A Small Helical Protein Against a Strand Edge and Its Acidic Surroundings

How does a small protein grip a surface that is part backbone, part grease and part negative charge? The target, a YopX protein domain-containing protein from Bacillaceae, offers a strand, V108 to C113, whose backbone can pair with a strand from a binder. Beside it lie aromatic residues, Y50, F71, Y96 and F102, and around them acids: E65, E67, E92, E116 and E120. A binder must satisfy all three without spoiling one to serve another.

Everything reported here, structures and outcomes alike, is computed; nothing has been measured.

Target sequence: MANYESRMRTSYFNVKDEDAFLNEINELELDADIEKTDHGFILLGSDFTYGSQEQLDENGDYIGEKEVSVFTIIQNHLKEGEIVLVNSIGYEKMKYLHGTSFIITPKVVLSVCAEEAVKEKAVELGLLTKDQADNLECIL

The starting binder has 75 residues. Its first strand runs along the target strand, and its first two helices cover the aromatic and acidic ground.

Starting binder: LSNFVYERTDGNGPANPADLLLQLVIEELRERGYTPSNPEDRKVIRRIASQVEHLPGVRNADELREAVRRVVARQ

In silico complex, binder last:
């Protein structure tokens, strides 16, 4: 996948401790901008599902990097009852196009792929059988 | 990931499907000599995780593990 590109954005969300959230998220090498607004935080950029976190030994010396899930960091800092919507699109020229959305709460993450969602709806409406939906794809 | 619903537990397990996916990719690639401490290996880890994240028809942890194994095997 040589030329895969992505765009990704969250809804506004509020966290329990803003300084703690910013300290953790700003430690990451992240392909995203983090904006604080009057309505809460937004993350927006390319694919920011994962970031690299610097690892230090007990003396504070650099020993490596570890990959972490940004959704985990969001979940850990979200106020109770908060819900975040994440929209993600990706493409590789004309060969592959996709859209995925996530709902994130402190305890639950739901993800939905646009292609699967529309196929499920089409089967529900009687436009396709399950076998037809399973064999229908946009892959070149 | 499609219609993938995940509720985190209080243990040290994955917090969400993206976290689980990352753990599975690292686990599979470690068997092939990749390590997260290497910057070039991290690029591969992220690329594979992104490929699997957007695959249709992955609805639970078992299907996710199979999908990771399949994508890694094609590398």
């Amino acid at each position: 996948m040589a030329n895969y590109e992505s765009r990704m954005r969250t809804s506004y969300f509020n966290v329990k401790d803003e300084d703690a959230f910013l300290n953790e998220i700003n430690e990451l090498e992240l392909d995203a901008d983090i904006e604080k607004t009057d309505h809460g935080f937004i993350l927006l950029g390319s694919d920011f599902t994962y970031g690299s976190q610097e690892q230090l030994d007990e003396n504070g010396d650099y020993i490596g990097e570890k990959e972490v899930s940004v959704f985990t960091i969001i979940q850990n800092h979200l106020k109770e009852g908060e819900i975040v919507l994440v929209n993600s699109i990706g493409y590789e020229k004309m060969k592959y196009l996709h859209g995925t959305s996530f709902i994130i709460t402190p305890k639950v993450v739901l993800s939905v792929c646009a292609e699967e969602a529309v196929k499920e709806k089409a089967v529900e409406l009687g436009l396709l059988t399950k076998d037809q939906a399973d064999n229908l794809e946009c892959i070149l | 990931l499609s219609n993938f619903v995940y509720e985190r537990t209080d243990g040290n397990g994955p917090a969400n499907p993206a976290d689980l996916l990352l753990q599975l990719v690292i686990e599979e690639l470690r068997e092939r000599g990749y390590t997260p401490s290497n910057p070039e290996d991290r690029k591969v880890i992220r690329r594979i995780a992104s490929q699997v994240e957007h695959l249709p028809g992955v609805r639970n942890a078992d299907e996710l593990r199979e999908a990771v194994r399949r994508v890694v095997a094609r590398q």

Each step tests swaps on the incumbent, the best design so far.

1. What happens when L1->M, in the N-terminal loop, joins E53->M on helix 2? The new design ranks higher and becomes the incumbent. Binder residue 1 trades backbone pairing with target C113 for a backbone H-bond to S111, while neighbouring S2 gains contact with C113. Residue 53 lies against target F102 before and after. An uncharged, flexible methionine probably suits that aromatic ring better than a glutamate, though the step cannot separate the two swaps.

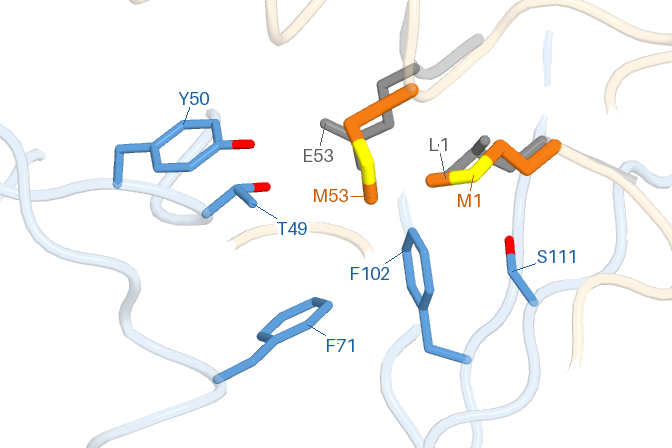
Close-up of L1->M and E53->M, with the old side chains in gray, the new ones in orange and target residues T49, Y50, F71, F102 and S111 in blue. Here and below, any dashes link polar atoms that lie close in one sampled model; only those that persist from model to model count as bonds in the text.

2. How does the binder respond to F4->I in its first strand and A15->M in the loop before helix 1? It is predicted to bind far worse, so the incumbent stays. F4 pairs with target S111 through its backbone, and A15 rests on T72. With the swaps, the model no longer settles on a reliable placement, so there are no new contacts to compare and the cause stays open.

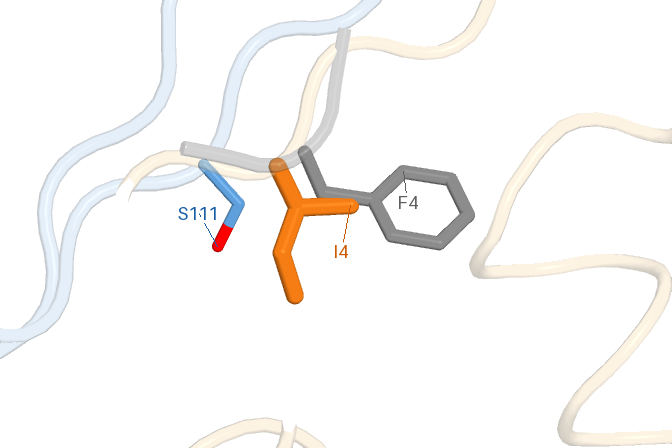
Close-up of F4->I beside target residue S111.

3. Can N stand in for R8, at the end of the first strand, while K replaces H54 on helix 2? Predicted affinity decreases greatly, and the incumbent is kept. R8 H-bonds to target N76 and pairs with K107 through its backbone; H54 H-bonds to S88, H98 and T100. No dependable pose remains after the swaps. Asparagine's shorter reach and lysine's lack of a ring may both matter, but neither effect is isolated.

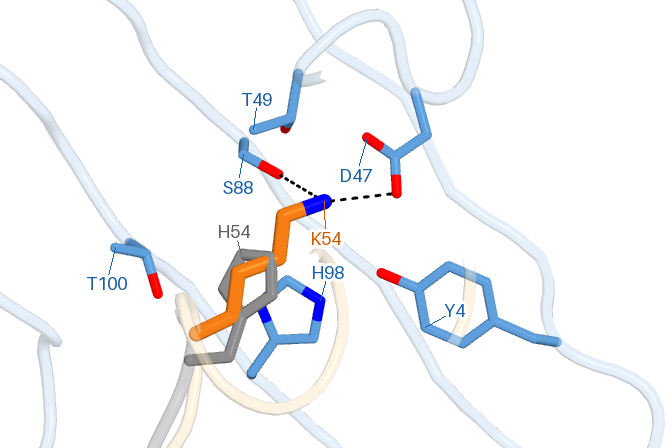
Close-up of H54->K near target residues Y4, D47, T49, S88, H98 and T100.

4. What do R42->L and S50->A, both on helix 2, do to the polar contacts there? The design ranks higher, and both swaps are carried forward. Yet R42 gives up a salt bridge with target E65, keeping only packing on E67 as leucine, and residue 50 loses its H-bond to D47. Far away, binder S2 gains an H-bond to E116 and packing on V112. The contacts do not clearly explain the improvement.

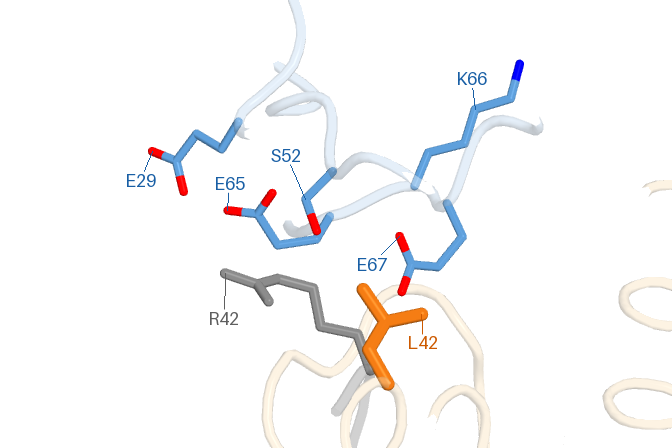
Close-up of R42->L near target residues E29, S52, E65, K66 and E67.

5. What if L22->M on helix 1 comes with R47->Y and Q51->M on helix 2? This trio is predicted to bind more tightly and becomes the incumbent. M22 keeps leucine's contacts with target Y50 and E67. R47 had no steady partner; Y47 packs on target M1 and Y4 and H-bonds to E92. M51 now packs on Y96, which Q51 only grazed. The likely gain is greasy and aromatic surface meeting its like, although the three swaps arrive together.

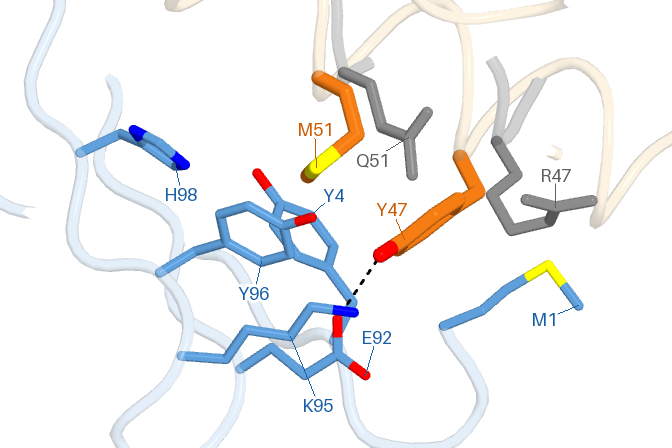
Close-up of R47->Y and Q51->M near target residues M1, Y4, E92, K95, Y96 and H98.

6. Does the site prefer S37->D, in the loop before helix 2, together with L42->R, which restores the starting arginine? Yes: predicted affinity increases, and both swaps enter the incumbent. S37 made only slight contact, whereas D37 packs on target G64 and its side chain H-bonds to the backbone of E65. R42 H-bonds to S52 and still packs on E67. Two longer polar side chains finding partners may outweigh some contacts lost nearby, such as N16's H-bond to S69.

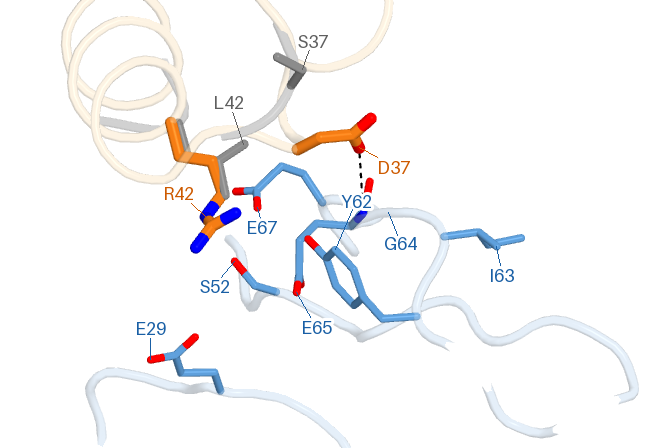
Close-up of L42->R and S37->D near target residues E29, S52, Y62, I63, G64, E65 and E67.

7. How do M1->V in the N-terminal loop and H54->R on helix 2 fare? The pair ranks far lower, leaving the incumbent unchanged. V1 keeps the backbone H-bond to target S111. R54 reaches Y4 and H98 but leaves S88 and T100, while M51 loses its packing on Y4 and M53 its packing on T49. Arginine's extra size may crowd those methionines, though V1 cannot be cleared of blame.

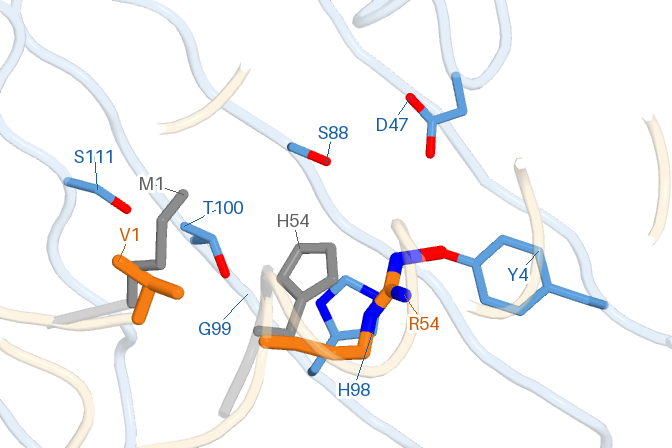
Close-up of H54->R and M1->V near target residues Y4, D47, S88, H98, G99, T100 and S111.

8. What does a large ring bring in A18->Y, on helix 1, and R42->Y, on helix 2? The result is predicted to bind far more weakly, and neither swap is kept. Y18 gathers new packing on target T49, F102 and V109, and Y42 touches E65 as well as E67. But the backbone pairing of F4 with S111 and of Y6 with V109 disappears. The bulk of Y18 probably disturbs the neighbouring strand, so more contact at one residue need not mean a better fit.

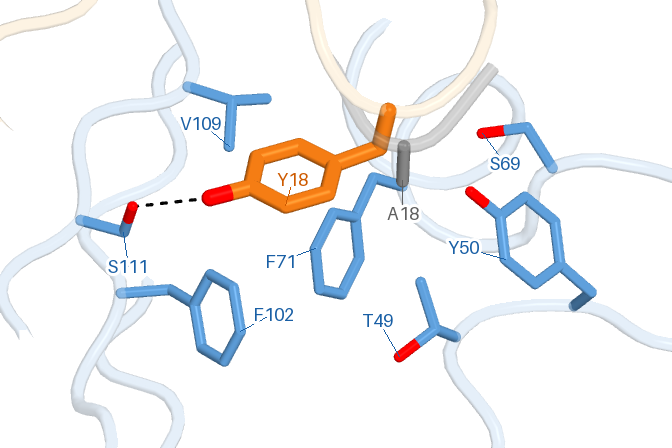
Close-up of A18->Y near target residues T49, Y50, S69, F71, F102, V109 and S111.

9. Will N3->R in the first strand and L21->F on helix 1 make use of the nearby acids and aromatics? Predicted affinity falls steeply, so the incumbent remains. R3 forms a salt bridge with target E116, and F21 packs on Y50. In exchange, residue 3 loses its backbone pairing with S111 and its H-bond to E120, while S2 lets go of C113 and E116. One new charge pair apparently does not repay that disruption.

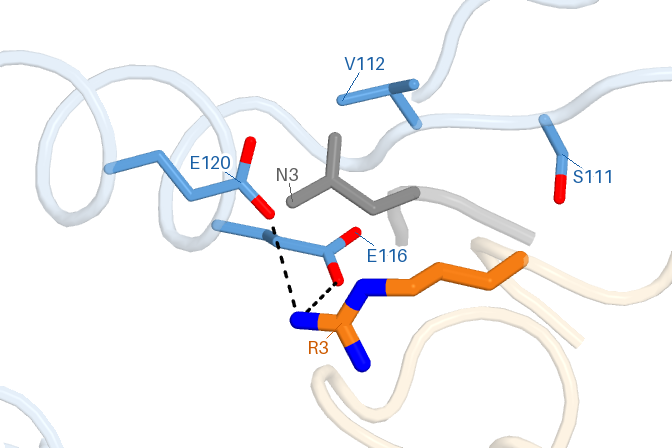
Close-up of N3->R near target residues S111, V112, E116 and E120.

10. Is there room for A15->L before helix 1, with R74->K on helix 3? The new design ranks lower, and the incumbent stands. L15 still packs on target T72, and residue 74 has no steady target contact in either form. However, F4 and Y6 lose their backbone pairing with S111 and V109. Leucine's extra bulk is the likelier culprit, since position 74 sits out of the interface.

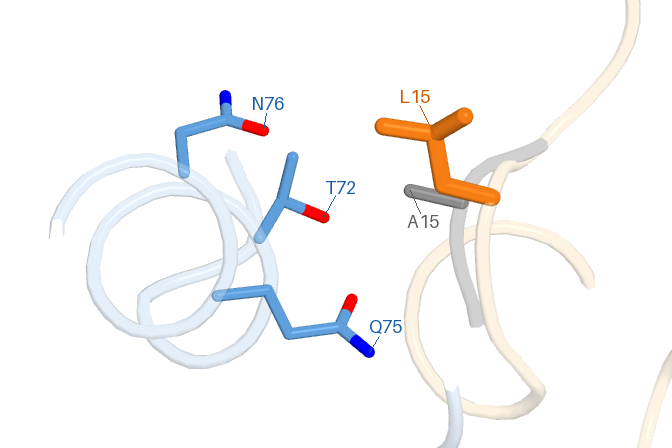
Close-up of A15->L near target residues T72, Q75 and N76.

11. What follows from A18->N on helix 1 and D37->N in the loop before helix 2? The binder is predicted to bind worse, and both swaps are dropped. N18 keeps its backbone H-bond to target Y50 but no longer packs on F71; N37 holds the same contacts as D37. The backbone pairing of F4 and Y6 is lost again. A polar amide probably suits the ground beside F71 less well than alanine's small methyl group.

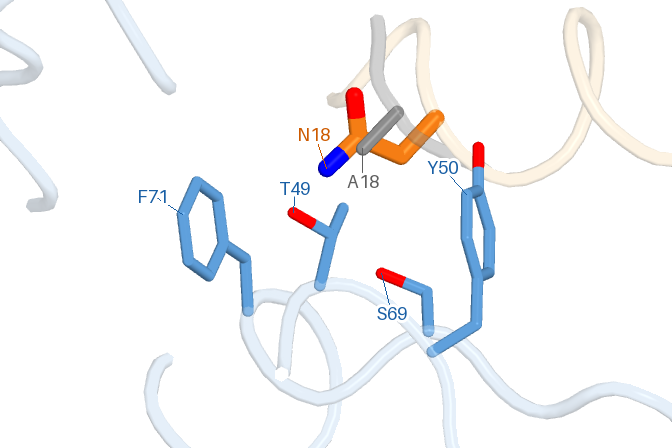
Close-up of A18->N near target residues T49, Y50, S69 and F71.

12. What does R42->E on helix 2 do when P56->R, in the loop after it, comes along? The design ranks far lower, and the incumbent is untouched. R42 H-bonds to target S52 and packs on E67, while P56 packs on E116. After the swaps, no placement can be trusted. A glutamate facing E65 and E67 should meet like-charge repulsion, a plausible cause, but the effect of R56 is not separated.

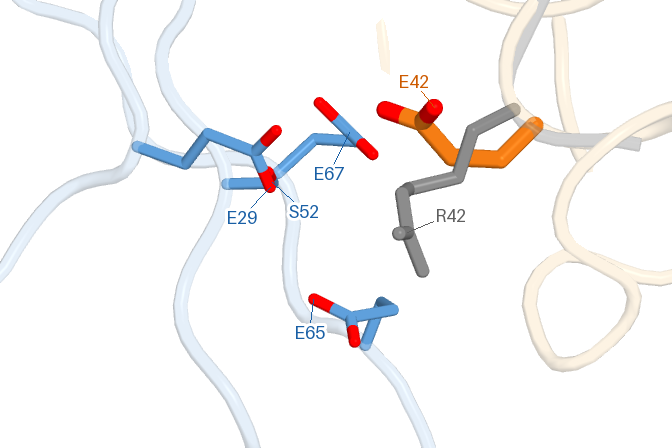
Close-up of R42->E near target residues E29, S52, E65 and E67.

13. Can the interface absorb E7->Y in the first strand and R46->T on helix 2? Predicted affinity drops by a large margin, and the incumbent holds. Y7 packs on target V108 just as E7 does. T46 gives up the H-bond to S52 and the salt bridge with E67, and F4's pairing with S111 goes too. Threonine, short and uncharged, cannot replace arginine's charge pairing, which probably accounts for part of the loss.

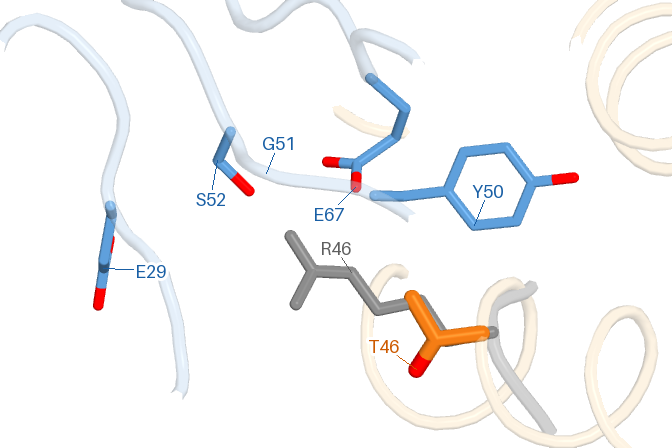
Close-up of R46->T near target residues E29, Y50, G51, S52 and E67.

14. What if position 15 shrinks, A15->G, while R74->N changes helix 3? This version is predicted to bind more weakly and is set aside. G15 no longer packs on target T72 and only brushes Q75; residue 74 again has no steady contact. D19 gains H-bonds to S69 and T72, without rescuing the ranking. The missing methyl group is a reasonable explanation.

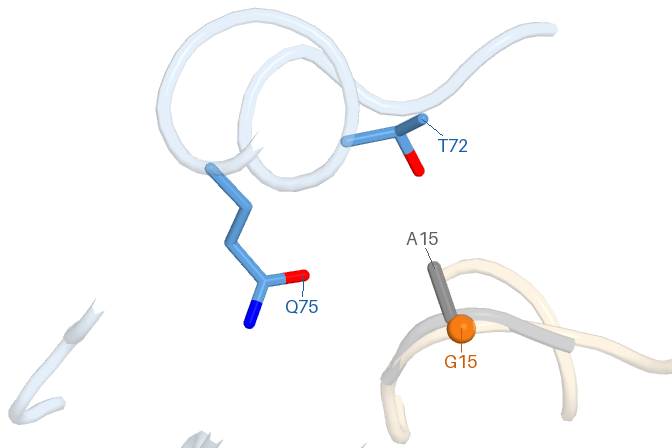
Close-up of A15->G near target residues T72 and Q75.

15. How does helix 2 perform with Y47->R and M51->Q, which bring back the starting residues at both positions? It ranks lower, so Y47 and M51 stay in the incumbent. R47 makes a salt bridge with target E92 but abandons M1 and Y4, while Q51 loses its packing on Y4 and Y96. Here, lost greasy and aromatic packing seems to cost more than the new charge pair returns.

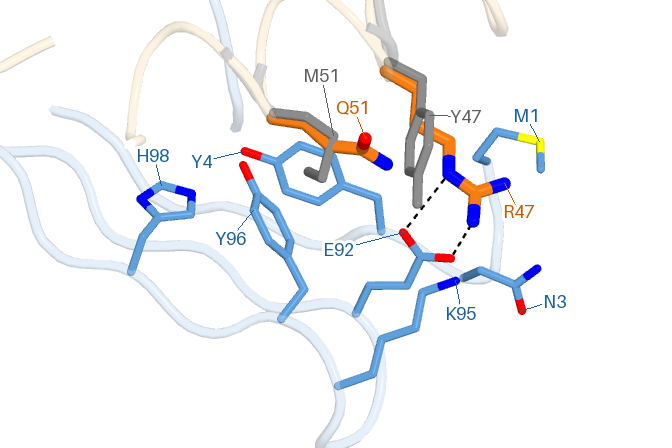
Close-up of Y47->R and M51->Q near target residues M1, N3, Y4, E92, K95, Y96 and H98.

16. Finally, do S2->R, in the N-terminal loop, and M53->F, on helix 2, improve the fit? Predicted affinity decreases, and neither swap is adopted. R2 gains a salt bridge with target E116 but loses packing on V112 and C113, along with its side chain's H-bond to the C113 backbone. F53 adds packing on F71. Arginine may simply be too large to keep serine's close contacts, though F53 could contribute.

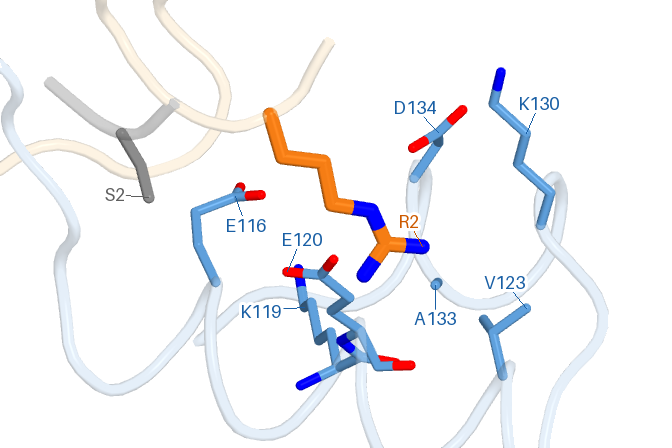
Close-up of S2->R, with the old binder laid onto the new pose, near target residues E116, K119, E120, V123, K130, A133 and D134.

The overall best is therefore the design from step 6, predicted to bind far better than the start. It carries M1, M22, D37, A50, Y47, M51 and M53, with R42 as in the starting binder.

Final binder: MSNFVYERTDGNGPANPADLLMQLVIEELRERGYTPDNPEDRKVIRYIAAMVMHLPGVRNADELREAVRRVVARQ

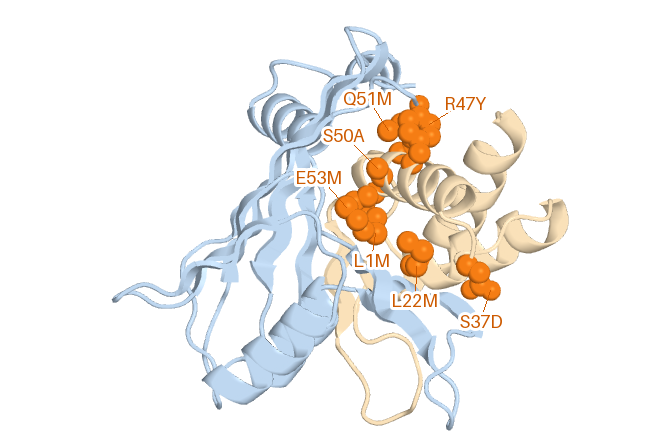
The whole final complex, with the target in pale blue, the binder in pale orange and the side chains that differ from the start as orange spheres.

What does this target want from a binder? The predictions favor, first, an undisturbed strand: N3, F4, Y6 and R8 pair by backbone with the target's edge, and several lower-ranked designs lose part of that pairing. Next to it, small residues serve best. At 15, alanine outranks glycine, leucine and methionine, and at 18 it outranks tyrosine and asparagine, though every one of those swaps had a companion. S2 also seems to work by being small and polar.

On helix 2, the side facing target M1, Y4 and Y96 favors Y47 and M51, while M53 suits F102. H54 looks hard to replace, since lysine and arginine both accompany large losses. Facing E67 and S52, R46 offers a fitting positive charge. Position 42 is subtler: leucine and arginine each appear in an improvement, depending on the surrounding design, whereas tyrosine and glutamate accompany large losses. D37 adds a useful polar contact with the E65 backbone.

What to avoid, then, is bulk beside the paired strand, negative charge facing E65 and E67, and a new salt bridge bought by giving up backbone pairing or close packing. Because the swaps came in groups, these remain leanings to test one at a time.